# Side-chain edits in a nanobody designed against Pantoea TonB

The target was TonB from Pantoea, a protein known for energizing transport across the bacterial outer membrane. The sequence used may represent a single domain.

Target sequence: MKHILTALLIILSASVHAENKIAYPDRAEKLRFGGEVELIYDVSPQGVVSNVRILNVHPKYLFDREVKRQMSNWTFPKNAPKKDVPLKIIFKPI

Starting nanobody (VHH, 113 residues): EVQLVESGGGVVQPGGSLRLSCVASRIDVSTSLMAWYRQTPGNQRDWLATIISSGNTYYADSVKGRFTVSRDNAKNTVYLQMNSLRPEDTALYYCRDMWRNYWGQGTLVTVSS

Co-folded model of the target and the binder:
């Protein structure tokens, strides 16, 4: 049975579609590594994520690339651009 | 009800230094995501620097190595130390609480020969 592990997504100041999620990376989940990523990003007029700036990642090099990769699939309403949206993601192993 | 008050702006010659202060009330800067921005006439506010709850700091490329953000938790104050100032650094400088999206009124920095 596949474990149902969901990264805790803390969104304090941004509107995000219900489908815009960050899944626990498979390798980190299997190895039971937890961590966190703090970042800021923009939303383009086309409704896509741009200009992601990593503020903190712990452990180093574990979650940051995968978080950015998953965010590249996020969608937002068109013609409503945003700048400097903060986001903190916490990965808690079971 | 959150209030951010910037100060320390002024006139300085190129190559000079200034330290800006942002005093916060009704929030705790030590647990907030605090940032500095600047704005020139006719332009958007540009992000310069951020300090996170752990004390780690991050900078835009345009100011990296010249500007340093720091804080004093006992005074509930965030600082921007600006060194090696250039005429293009002339702007209105703002403090921001990024989680709550509150802004101060700004403090003017003029760098002129």
């Amino acid at each position: 049975m596949k474990h149902i592990l969901t990264a805790l997504l803390i969104i304090l100041s941004a509107s995000v579609h219900a489908e815009n999620k960050i899944a626990y990376p498979d390798r980190a989940e299997k190895l039971r590594f937890g961590g966190e990523v703090e970042l800021i990003y923009d939303v383009s007029p086309q409704g896509v994520v741009s200009n992601v700036r990593i503020l903190n990642v712990h452990p180093k090099y574990l979650f940051d690339r995968e978080v950015k990769r998953q965010m590249s699939n996020w969608t937002f309403p068109k013609n409503a651009p945003k700048k400097d949206v903060p986001l903190k993601i916490i990965f808690k192993p079971i | 009800e959150v209030q951010l008050v910037e100060s320390g702006g002024g006139v300085v010659q190129p190559g000079g230094s200034l330290r800006l202060s942002c005093v916060a009330s009704r929030i705790d800067v030590s647990t907030s995501l605090m940032a500095w921005y600047r704005q020139t006439p006719g332009n958007q506010r540009d992000w310069l620097a951020t300090i996170i709850s752990s004390g780690n700091t991050y900078y835009a490329d345009s100011v990296k190595g010249r500007f340093t953000v720091s804080r004093d938790n006992a005074k509930n104050t965030v600082y921007l130390q600006m060194n090696s100032l250039r005429p293009e650094d002339t702007a209105l400088y703002y403090c921001r609480d990024m989680w709550r999206n509150y802004w101060g009124q700004g403090t003017l920095v003029t760098v002129s020969s």

The site comprised target strand residues E38, I40, R53 to N56 and P86 to K88, along with loop residues K83 and D84. All structures and outcomes were computed, and none was tested experimentally.

Numbering is sequential along each chain and follows no antibody scheme. Residues belong to the binder unless assigned to the target. Each trial modified the reference, meaning the best design up to that point.

## 1. W99I

W99 in CDR3 lay against target L12, P86, L87 and K88. The W99I substitution was predicted to reduce affinity. No reliable pose emerged, possibly because a short, branched side chain could not cover the surface spanned by the indole ring.

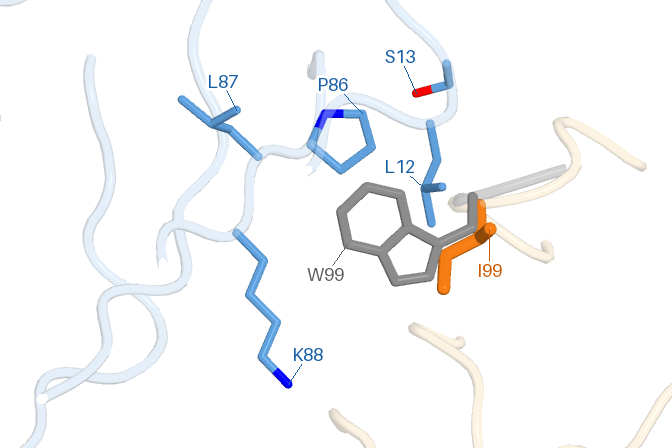
W99I overlaid on the reference pose near target P86, L87 and K88, with the old side chain gray, the new one orange and target residues blue. In every panel, a dashed line is a polar contact in that particular model; the discussion ignores those that don't recur across predictions.

## 2. R96N

R96 in CDR3 only grazed target D84. The R96N variant was predicted to bind worse. Its placement was uncertain, and so marginal a contact explains little, although the positive charge may have complemented the nearby aspartate.

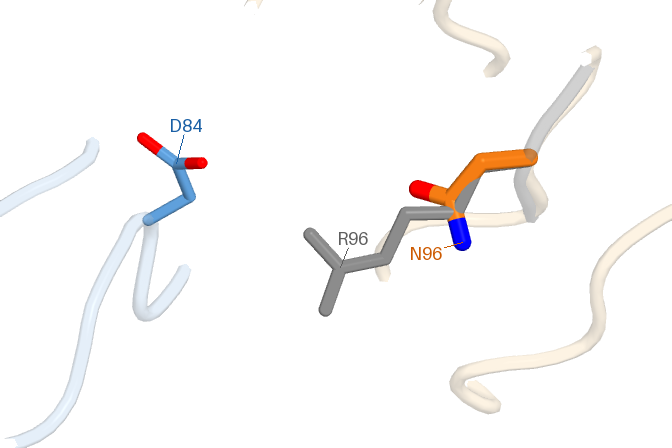
R96N overlaid on the reference pose beside target D84.

## 3. L33F/I52F

L33 in CDR1 rested on target L55, and I52 in CDR2 on target L55 and N56. Versus the reference, L33F/I52F was predicted to be the weaker binder. It could not be placed confidently. Two added rings may have crowded target L55, but their effects were not separable here.

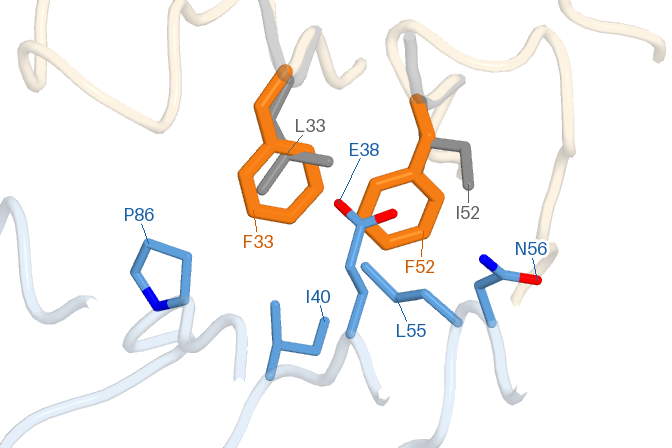
L33F/I52F overlaid on the reference pose near target L55 and N56.

## 4. Y58Q

Y58 in CDR2 packed against target L55 and hydrogen-bonded to its backbone. With Y58Q, predicted engagement with the target intensified greatly, and this variant became the reference.

Q58 still touched target L55 but bonded to the backbone of target I54. I52 additionally reached target E38, and binder N56 formed a hydrogen bond with target N56. A slimmer polar side chain may have let CDR2 settle more closely against the strand.

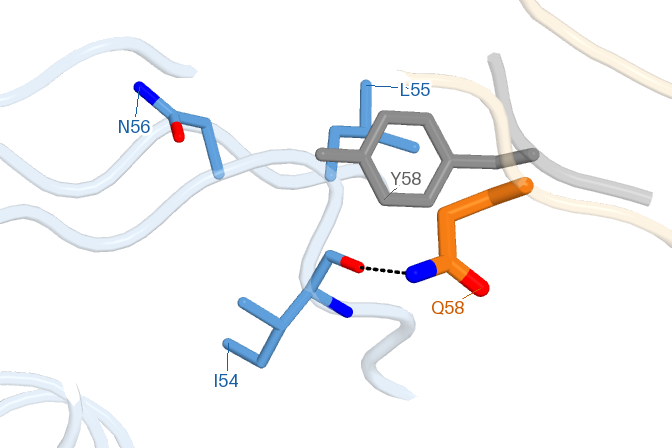
Y58Q beside target I54, L55 and N56.

## 5. I52P

I52 now contacted target E38, L55 and N56. The computed verdict on I52P was strongly detrimental. No dependable pose was found. Proline restricts the backbone and lacks an amide hydrogen, so it may have distorted CDR2.

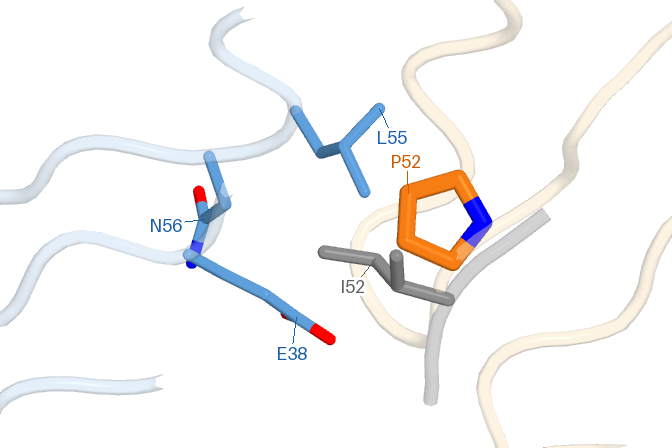
I52P near target E38, L55 and N56.

## 6. L33W/T50G

L33 and the CDR2 residue T50 both leaned on target L55. The L33W/T50G substitutions were predicted to reduce affinity sharply. The binding geometry was unresolved. The space freed by glycine may not have accommodated tryptophan, or glycine may have loosened the binder's own structure.

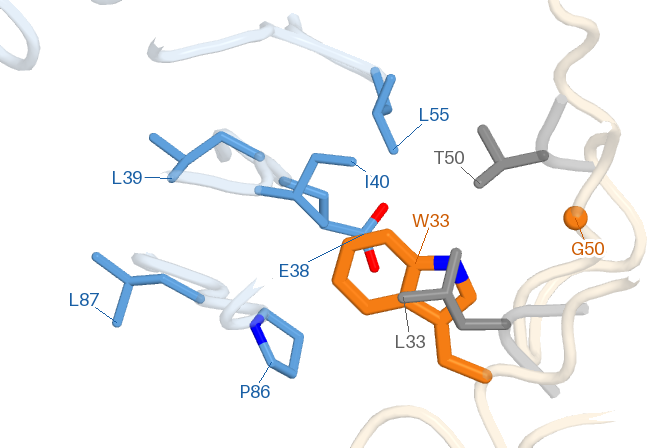
L33W/T50G near target I40 and L55.

## 7. L33V/I52S

L33 and I52 shared target L55, with I52 also touching target E38 and N56. The L33V/I52S variant was expected to bind far worse. It lacked a credible pose. Shrinking both side chains may have left the target leucine poorly covered.

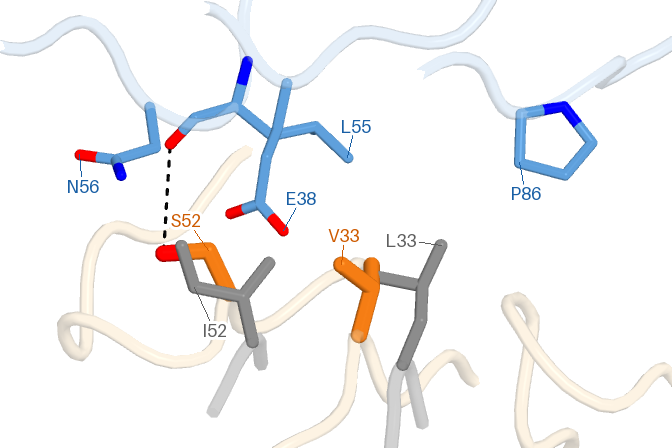
L33V/I52S near target E38, L55 and N56.

## 8. L33F/I52G

The same two neighbors of target L55 were changed, one enlarged and the other stripped of its side chain. Versus the reference, L33F/I52G was modelled as a much weaker binder. Its position on the target was again uncertain, suggesting that bulk at one position could not stand in for bulk at the other.

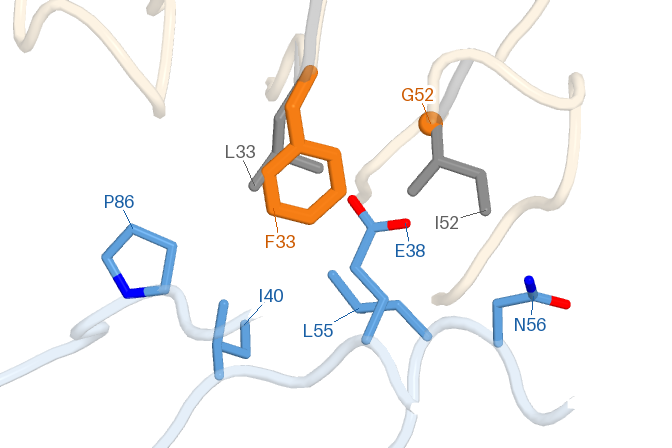
L33F/I52G overlaid on the reference pose near target E38, L55 and N56.

## 9. T50Y/Q58L

T50 and Q58 both touched target L55, and Q58 bonded to the backbone of target I54. Modelled engagement faded with T50Y/Q58L.

Y50 packed against target I40 and L55 and hydrogen-bonded to target R53 and D84. L58 stayed on target L55 but had no polar group for the backbone bond. The framework also lost the R45 backbone hydrogen bond and D46 salt bridge to target K83, as well as W47 packing on target I40. These losses apparently outweighed the tyrosine's new contacts.

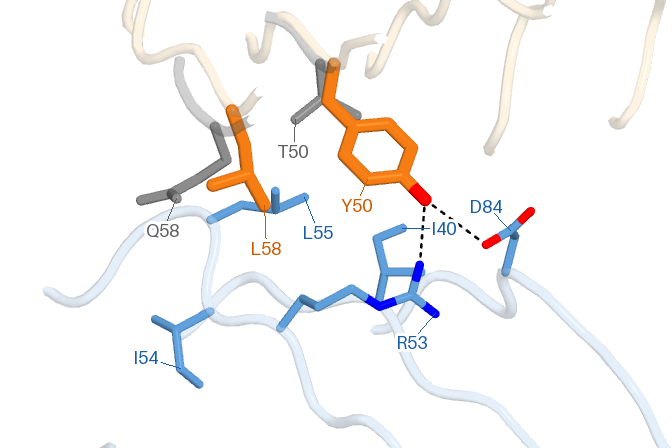
T50Y/Q58L among target I40, R53, I54, L55 and D84.

## 10. I52T/Q58N

I52 lay against target E38, L55 and N56, while Q58 touched target L55 and bonded to the backbone of target I54. The computed verdict on I52T/Q58N was beneficial, and both edits were carried into the new reference.

T52 contacted only target E38. N58 packed against target L55 and bonded to its backbone, and W99 gained contact with target E38. Threonine may suit an acidic neighbor while preserving isoleucine's branching, and the shorter amide may fit the strand well. Neither edit was tested alone.

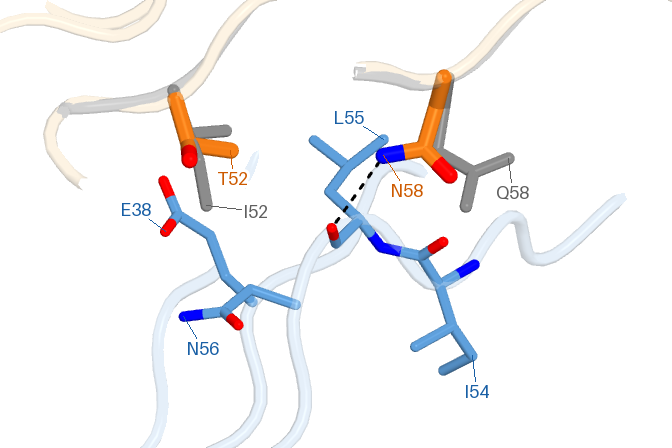
I52T/Q58N beside target E38, I54, L55 and N56.

## 11. L33D/S54H

L33 rested on target L55, whereas S54 in CDR2 scarcely reached target N56. The L33D/S54H substitutions were predicted to reduce affinity greatly.

The binder adopted a different pose, in which D33 formed a salt bridge with target R27 and touched target L31, and H54 lay against target Y61. Burying a carboxylate against a leucine is costly, which may have disfavored the earlier pose.

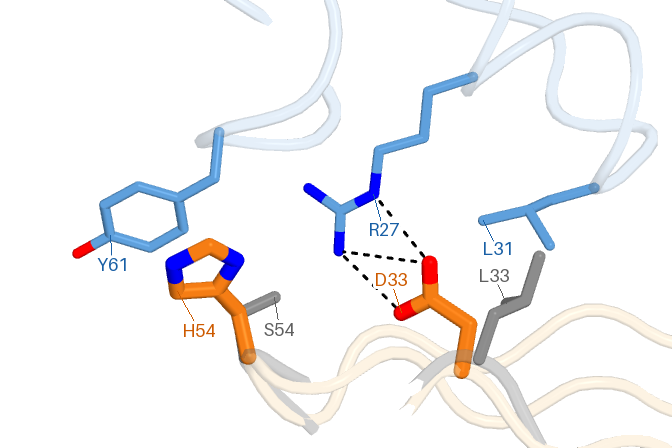
L33D/S54H with the reference overlaid on the variant's pose, near target R27, L31 and Y61.

## 12. L33F

L33, which contacted target L55, was changed alone. The L33F variant was predicted to bind far worse.

F33 reached target I40, L55 and P86, and binder N56 gained packing against target N56. However, the D46 salt bridge to target K83 disappeared, as did the contacts of W47 with target R53 and M98 with target I40. The ring may have acted as a wedge, gaining local contact while displacing the rest of the binder.

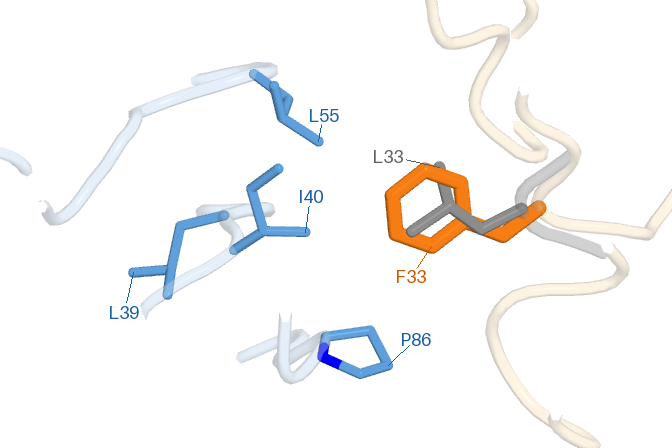
L33F with the reference overlaid on the variant's pose, near target I40, L55 and P86.

## 13. N56R/N58Y

Binder N56 in CDR2 hydrogen-bonded to target N56, and N58 engaged target L55 through packing and a backbone bond. Versus the reference, N56R/N58Y was expected to be a much weaker binder. No trustworthy pose resulted. Larger side chains may have obstructed the approach to the strand, consistent with the predicted gain on removing Y58 in trial 4.

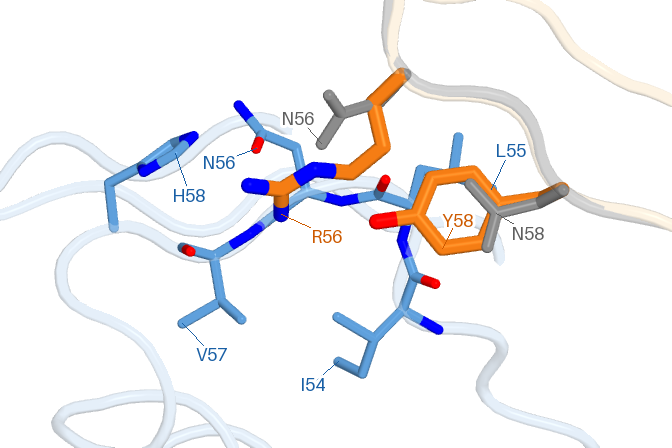
N56R/N58Y overlaid on the reference pose along target I54 to H58.

## 14. N58Q/W99M

N58 touched target L55 and bonded to its backbone, and W99 covered target E38, P86, L87 and K88. With N58Q/W99M, predicted engagement faded markedly.

Q58 kept the packing without the bond, and M99 touched only target P86, although binder N56 gained packing against target N56. Both edits shed contacts, so either could have contributed. Glutamine had been favorable in trial 4, so its value may depend on its surroundings.

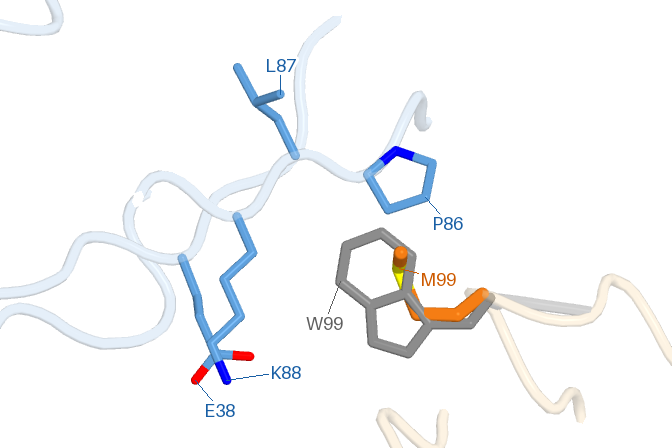
W99M near target E38, P86, L87 and K88.

## 15. W99L

W99, spanning target E38 and P86 to K88, was changed alone. The computed verdict on W99L was detrimental. L99 retained only target P86. Together with W99I, this suggested that hydrophobicity was insufficient without the reach of a broad ring.

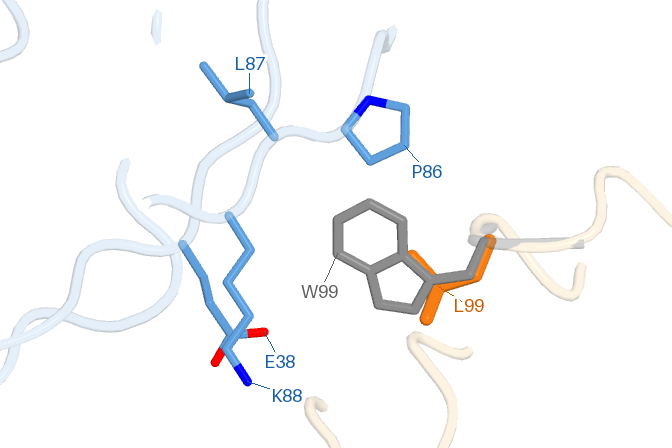
W99L near target E38, P86, L87 and K88.

## 16. L33A/T52M

L33 contacted target L55, and T52 contacted target E38. The L33A/T52M substitutions were predicted to reduce affinity substantially.

A33 made no persistent contact, while M52 touched target E38 and N56. W47 and M98 gained contact with target L55, and W99 hydrogen-bonded to target E38. Meanwhile, Y37 lost its hydrogen bond to target D84, M98 its packing on that residue, and W47 its contact with target R53. The interface may have shifted to fill the space vacated by leucine, sacrificing its hold on the loop.

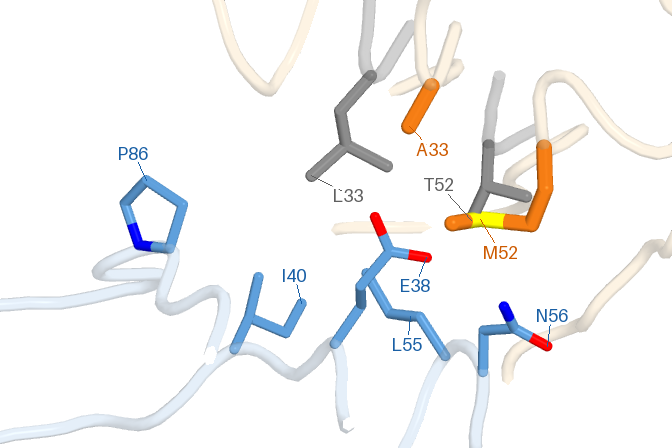
L33A/T52M near target E38, L55 and N56.

## 17. W99Y

W99 lay across target E38, P86, L87 and K88. The W99Y variant was predicted to bind about equally well, and the reference was retained.

Y99 packed against target P86 and hydrogen-bonded to target E38. That bond, unavailable to the aliphatic replacements, may have offset the lost packing on target L87 and K88.

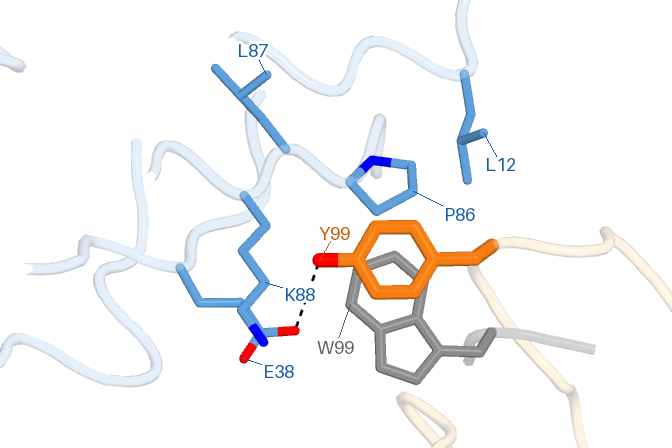
W99Y near target E38, P86, L87 and K88.

## Final design and target preferences

The best design came from trial 10 and differed from the start by I52T/Y58N. It was predicted to bind far better than the starting nanobody, with a confidently modelled interface.

Final sequence: EVQLVESGGGVVQPGGSLRLSCVASRIDVSTSLMAWYRQTPGNQRDWLATITSSGNTNYADSVKGRFTVSRDNAKNTVYLQMNSLRPEDTALYYCRDMWRNYWGQGTLVTVSS

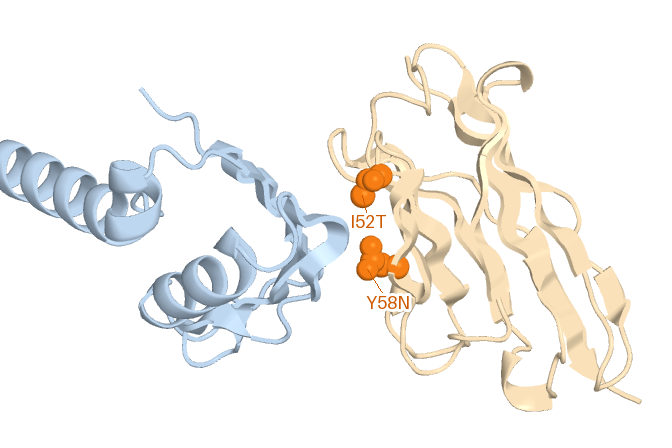
The final complex, with the target pale blue, the binder pale orange and side chains differing from the start shown as orange spheres.

The predictions favored modestly sized side chains around target L55, which was contacted by L33, T50 and N58. Leucine was preferred at position 33: every variant replacing it fared worse, although only phenylalanine was tested alone. In CDR2, the favored combination was threonine at 52 beside target E38, asparagine at 56 paired with target N56, and an amide at 58 able to bond to the target backbone.

At position 99, the predictions favored an aromatic residue, either tryptophan spanning target E38 and P86 to K88 or tyrosine bonding to target E38. They also favored keeping R96. The remaining interface rested on residues that were never varied: Y37 at target D84, R45 and D46 at target K83, W47 on target I40 and R53, and M98 on target I40, D84 and P86.

The predictions argued against proline at 52, aliphatic residues at 99, and crowding or hollowing out the cluster around target L55. New local contacts did not compensate when the framework's bonds to target K83 or D84 were lost.